Researcher: The target is a Brachyspira anti-sigma factor antagonist: MSLNIEDKGKAKVVKLEGKLDVNLSVSIESELDALIESGSINLILEISKVEYLSSSGIRVFINMMRKIKDKNGRLVLASVPDVIKKILKTVDLEDLFEVFDSVDDALATF

The starting design is a 73-residue minibinder: HKTKAEIRRERILEFLRRYREETGDERTYRLGMEQVERGGPTFSQIIRLMVDHVKSEANLYRGLEILFEIRAQ

Predicted structure:
Amino acid sequence: MSLNIEDKGKAKVVKLEGKLDVNLSVSIESELDALIESGSINLILEISKVEYLSSSGIRVFINMMRKIKDKNGRLVLASVPDVIKKILKTVDLEDLFEVFDSVDDALATF
Amino acid sequence: HKTKAEIRRERILEFLRRYREETGDERTYRLGMEQVERGGPTFSQIIRLMVDHVKSEANLYRGLEILFEIRAQ
């Protein structure tokens, strides 16, 4: 699966979808690593179509956040579904990420 | 009986001790203990500390594994 990436100048919008289980999370991590290493350090993860977030998916998001922070970039989430917000709240991680209602709202802050 | 905050604090302490034992990362352990002493951090705050201070990718992943194992209890 290749990522849907849109260059918006100030940031790149990465659209994720599906169930972020172990297998999909590994694939996404590989592609995000390549994106960050190529110099794209301002990312908006649009996750409106993400159906589930496993611990593997959470670990990928955290590792990407660390890599981006090390490069003085910024990683934010946009359009987070209620089911994902509930998962993050249940594991006490709801405050870990910057969250915006939409890509446009997030983009305005870059 | 214990409050949610007391349970969280105990699990964060268990995480810090286990993380230090398995990785040898004394600096992150000390920083985490300082946060516990200042008012009992949330899991988000501990993860943020690890992101900021853990340089080893292997240690970061091992720490996250330990943390999620402890939270699943």

Where do they meet?

Modeller: Binder helices 3 and 4 cover a hydrophobic patch formed by target I58, I62, V91, L93 and L96. Target R59, R66, K67 and K69 make a basic rim, and a target loop carries acidic D92 and D95. All structures and binding effects here are computed, not measured. Each mutant is compared with the working design, the best so far.

Researcher: Binder R48 hydrogen-bonds to the target's D95 backbone, and V51 rests against target R66. Is R48->E with V51->I positive, negative or null for affinity?

Modeller: Null, the prediction suggests. E48 loses the hydrogen bond while I51 also reaches target I62, so the effects may be small or may cancel.

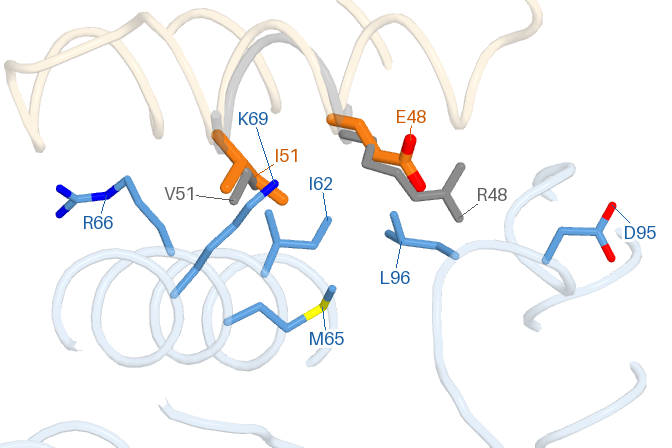
V51->I and R48->E near target I62, R66, D95 and L96, with old side chains gray, new ones orange and target residues blue. In every panel, a dashed line is a polar contact in that particular model; the text goes by what most predictions agree on, which may be fewer bonds.

Researcher: Binder I47 touches target I62, L93 and L96, V51 meets target R66, and E57 bonds with target N63 and K67. How does I47->E, V51->M and E57->K compare?

Modeller: It is predicted to underperform the working design badly, with no reliable pose. Burying a carboxylate and reversing a salt-bridging charge are both plausible causes.

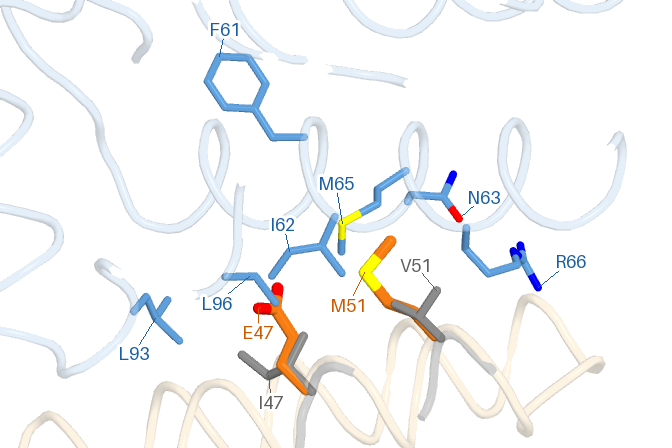
V51->M and I47->E, laid onto the working design's pose, near target I62, R66, L93 and L96.

Researcher: In the binder's loops, H1 has no stable contact and S56 grazes target R66. Do H1->M and S56->N leave binding unchanged?

Modeller: Yes, predicted binding is essentially unchanged. Neither new residue engages the target, which probably explains it.

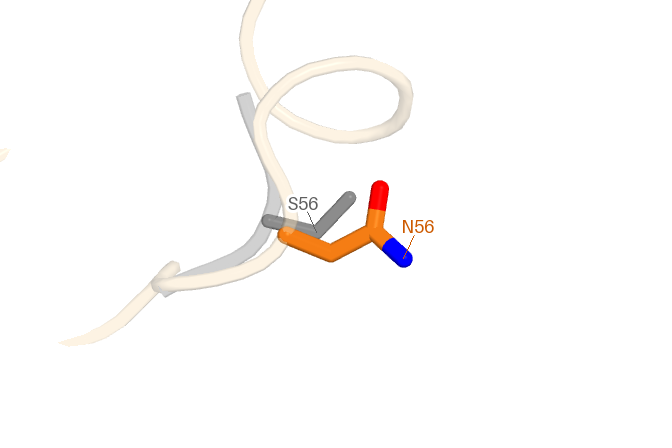
S56->N, with no target residue near enough to draw.

Researcher: Binder S44 hydrogen-bonds to the target's D92 backbone, and Y61 to target E29 and N63. If I order S44->Q with Y61->R, should I expect better or worse binding?

Modeller: Far worse; predicted binding drops and the pose becomes uncertain. Glutamine may crowd the target loop, though either substitution could contribute.

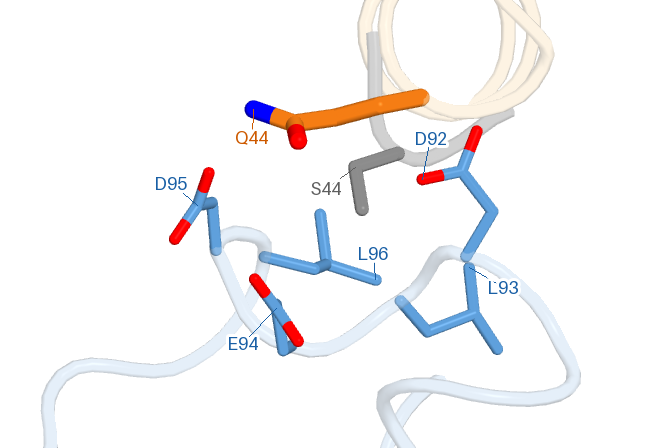
S44->Q beside target D92 through L96.

Researcher: Binder V51 lies against target R66, which V54 only brushes. What is the net effect of V51->E and V54->E?

Modeller: A predicted net loss, without a dependable pose. Acids might seem to suit an arginine, but position 51 probably needs nonpolar contact with its aliphatic stem.

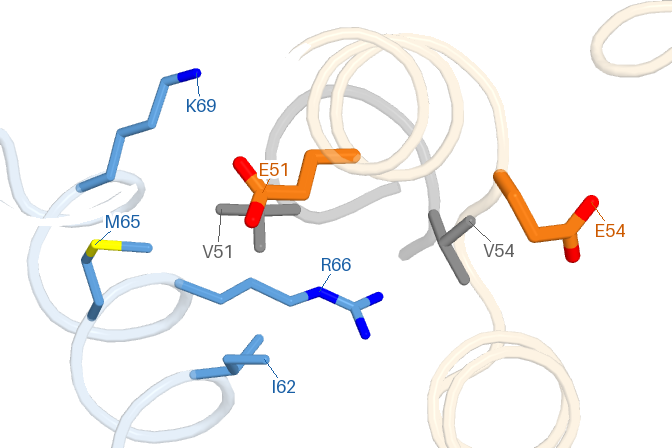
V51->E and V54->E near target I62, M65, R66 and K69.

Researcher: On binder helix 4, L67 has no lasting contact, while R71 touches target V91 and hydrogen-bonds to its backbone. Do L67->F and R71->M sacrifice binding strength?

Modeller: No, predicted strength improves greatly, and this becomes the working design. F67 reaches target V91 and L93, and M71 stays against target V91. Together they probably bury this hydrophobic edge better, outweighing lost polar contacts at binder 57, 61 and 71.

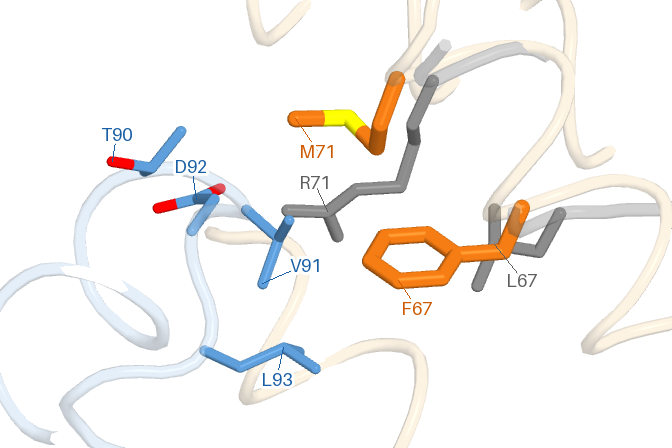
R71->M and L67->F beside target T90 through L93.

Researcher: Binder V54 skims target R66, L64 contacts target R59 and I62, and F67 covers target V91 and L93. Rate V54->E, L64->E and F67->Y for affinity.

Modeller: Strongly negative, by prediction. E64 still meets target I62, Y67 trades packing against target V91 for a backbone hydrogen bond, and E54 stays peripheral. Polar groups probably suit this hydrophobic surface poorly.

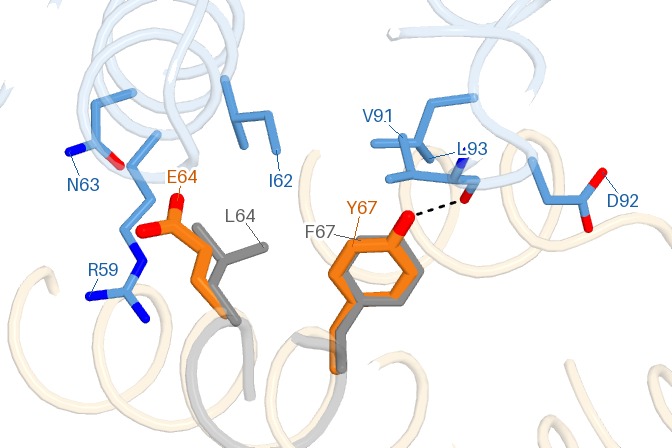
L64->E and F67->Y near target R59, I62, V91 and L93.

Researcher: Binder S44 now hydrogen-bonds to the target backbone at D92, D95 and L96, while F67 and M71 touch target V91. Evaluate S44->L, F67->W and M71->Y.

Modeller: It is expected to fall far below the working design. L44 loses those bonds and W67 loses the hydrophobic packing, although W67 and Y71 hydrogen-bond to target V91 and D92, respectively. The larger side chains may fit poorly.

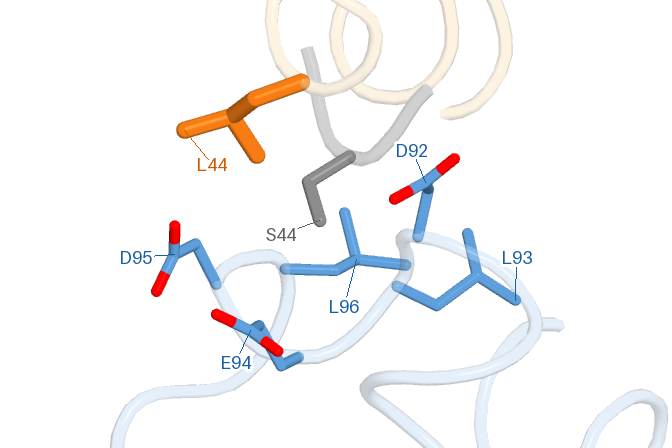
S44->L beside target D92 through L96.

Researcher: Binder K4 is off the interface, and S44 grips that same target loop. Do K4->D and S44->Q leave binding unchanged?

Modeller: No, computed binding goes down. Q44 touches target L93 and D95 but keeps only the hydrogen bond to the latter's backbone. That thinner network seems the likelier cause, since D4 makes no steady contact.

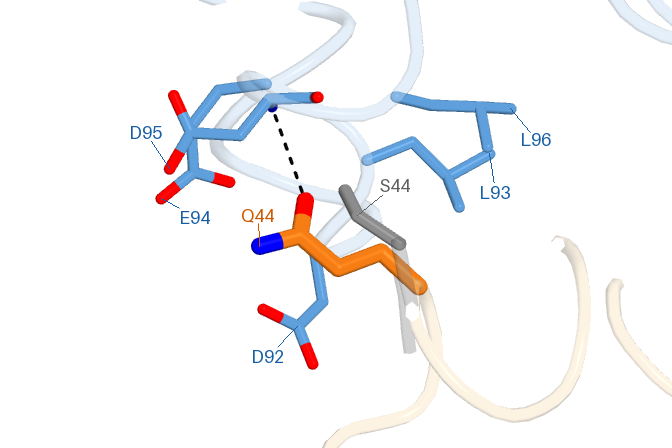
S44->Q with target D92, L93, D95 and L96.

Researcher: Binder F43 lies against target D92 with a backbone hydrogen bond, and Y61 now just grazes target R59. Before I order F43->Y with Y61->E, is it better or worse?

Modeller: Worse; modelled binding drops. E61 gains a salt bridge to target R59, but Y43 loses its backbone bond and binder S44 loses some of its own. Loosening the hold on the loop may cost more than the bridge returns.

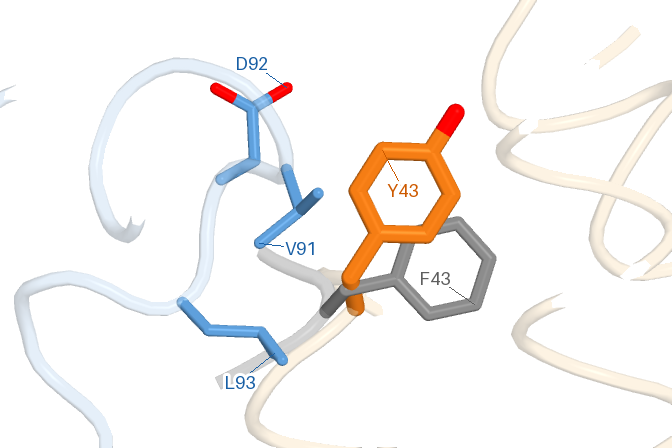
F43->Y near target V91, D92 and L93.

Researcher: Binder K55 brushes target R66, F67 covers target V91 and L93, and F68 meets target S55 and I58. What is the net effect of K55->E, F67->V and F68->D?

Modeller: A large predicted loss, and no trustworthy pose. Removing both rings probably uncovers hydrophobic surface while putting a charge beside it.

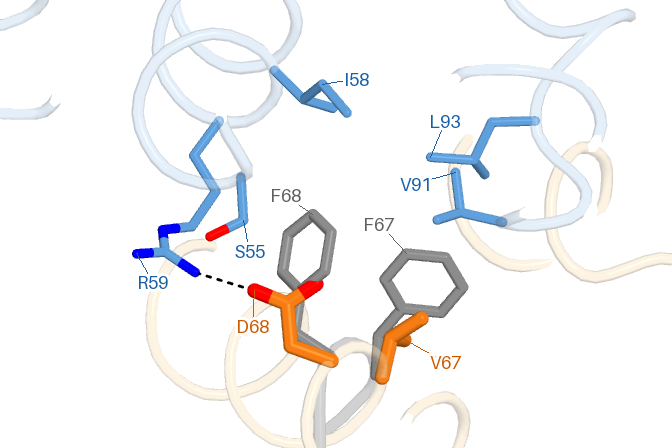
F68->D and F67->V near target S55, I58, R59, V91 and L93.

Researcher: Binder Y61 and E65 each scarcely reach target R59. Do Y61->R and E65->D sacrifice strength?

Modeller: No, predicted strength improves, and both join the working design. D65 forms a salt bridge with target R59, which R61 only grazes. The shorter acid may be better placed, but neither substitution is isolated here.

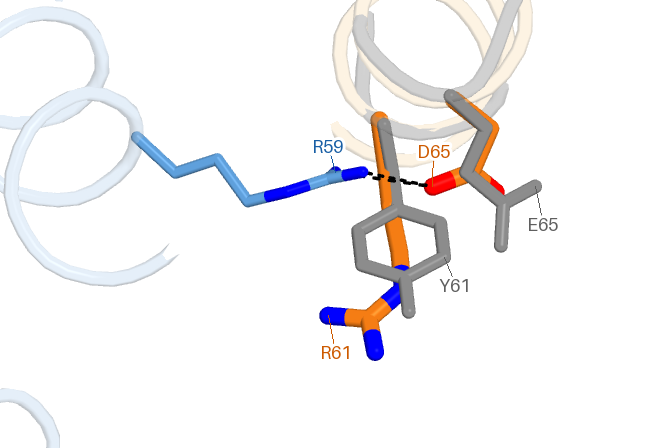
Y61->R and E65->D beside target R59.

Researcher: Binder R11 and E14, on helix 1, are off the interface, and V51 touches target M65 and R66. How do you rate R11->K, E14->R and V51->I?

Modeller: Most likely null for predicted affinity. K11 and R14 stay clear, and I51 again adds target I62, suggesting that either branched side chain suffices.

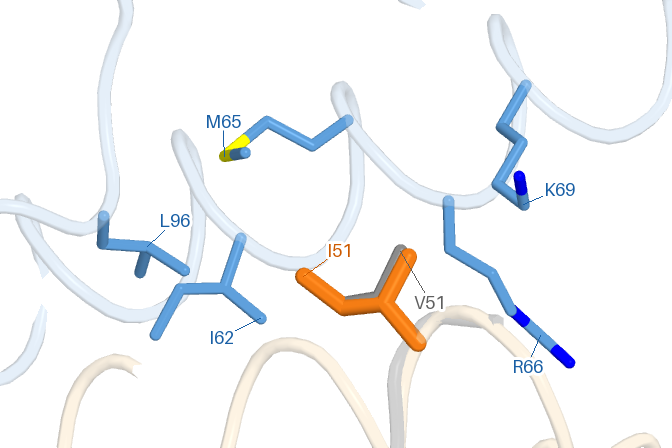
V51->I near target I62, M65 and R66.

Researcher: Binder R48 touches target L96 and bonds to its backbone, F67 covers target V91 and L93, and M71 meets target V91. How does R48->E, F67->L and M71->R compare?

Modeller: It is predicted to underperform severely, with no settled pose. Undoing the favorable pair at 67 and 71 is the likelier reason, since E48 is tolerated in an earlier mutant.

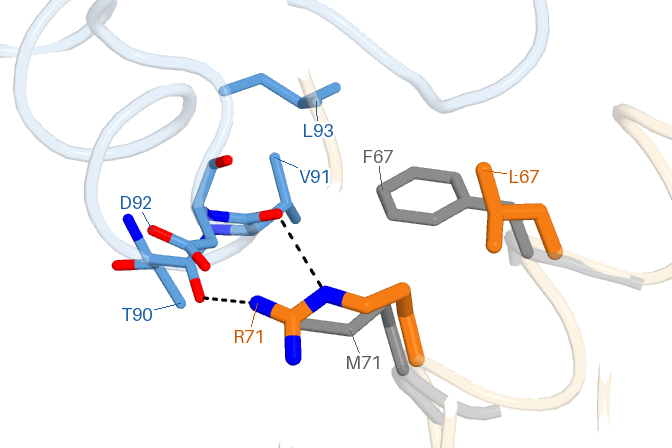
M71->R and F67->L beside target T90 through L93.

Researcher: Binder I47 nestles among target I62, L93 and L96, and F67 spans target V91 and L93. Is binding unchanged by I47->F with F67->L?

Modeller: No, predicted binding falls. F47 loses target I62 and L67 loses target V91. New salt bridges elsewhere apparently cannot replace that packing.

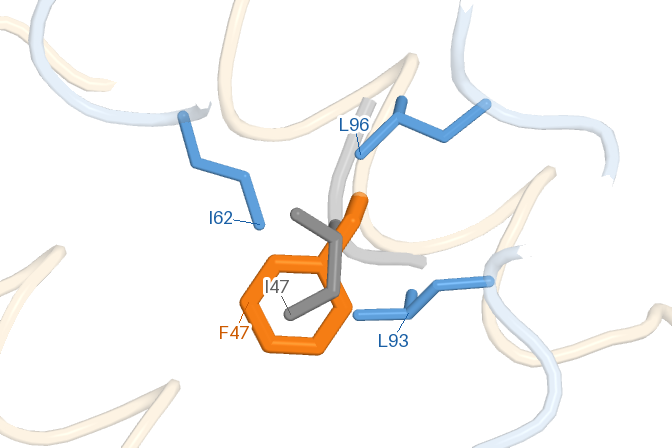
I47->F among target I62, L93 and L96.

Researcher: Binder Q35, on helix 2, has no stable contact, and D65 pairs with target R59. Would ordering Q35->K with D65->T get me a better or worse binder?

Modeller: Neither; expected binding is about the same. K35 stays clear, T65 hydrogen-bonds to target R59, and binder R61 gains a salt bridge with target E29. Those contacts may offset the lost bridge.

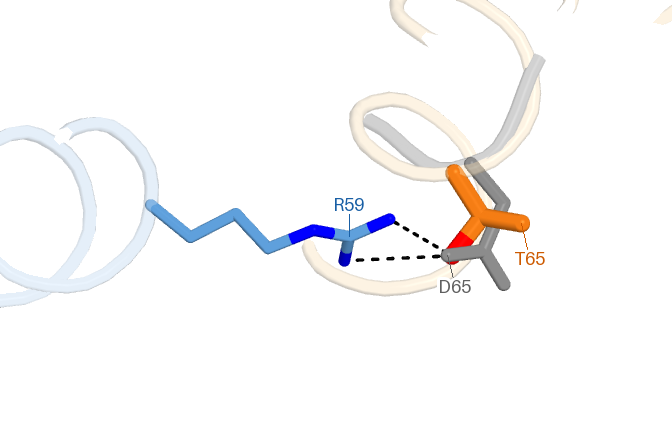
D65->T beside target R59.

Researcher: Binder R11 and L49 have no steady contacts, and loop residue V54 skims target R66. What is the net effect of R11->K, L49->I and V54->A?

Modeller: A predicted net gain, so all three are kept. K11 and I49 stay off the target, but binder A54 and V51 make backbone hydrogen bonds to target R66, and binder R8 pairs with target D92. Alanine may let the loop settle closer, though the credit cannot be divided.

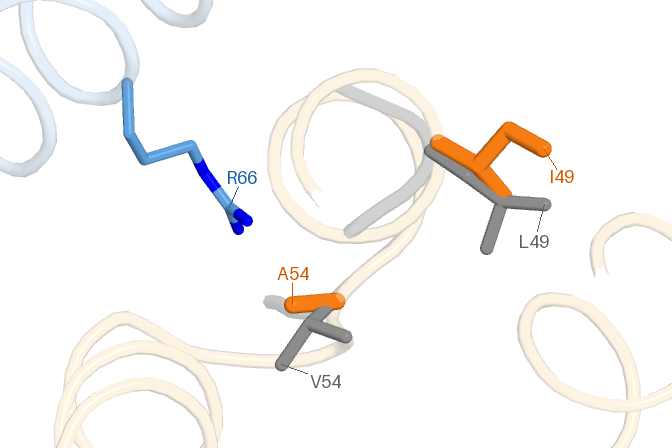
V54->A and L49->I, with target R66.

Researcher: Which design is best overall?

Modeller: The one carrying R11->K, L49->I, V54->A, Y61->R, E65->D, L67->F and R71->M. It has a confidently modelled interface and is predicted to bind far better than the start: HKTKAEIRREKILEFLRRYREETGDERTYRLGMEQVERGGPTFSQIIRIMVDHAKSEANLRRGLDIFFEIMAQ

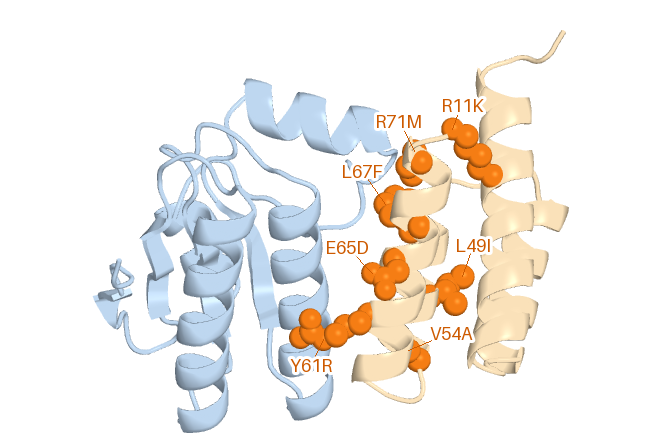
The final complex, with the target pale blue, the binder pale orange and side chains that differ from the start as orange spheres.

Researcher: What does this target want from a binder?

Modeller: The predictions favor a hydrophobic center: aliphatic binder I47 and L64 against target I62, F68 against target I58, and F67 with M71 over target V91. Binder position 51 accepts valine or isoleucine. At the target's D92 to L96 loop, they favor backbone hydrogen bonds from the binder's small S44 and neighboring F43.

Around the rim they favor polar partners: binder D52 for target K69, E57 for target K67, R61 for target E29, and aspartate or threonine at 65 for target R59, with the binder backbone near A54 meeting target R66.

They disfavor mutants with acids at binder 47, 51, 64 or 68, extra bulk at 44 or 47, or replacements for F67. Because those substitutions come in combinations, each positional preference remains an inference.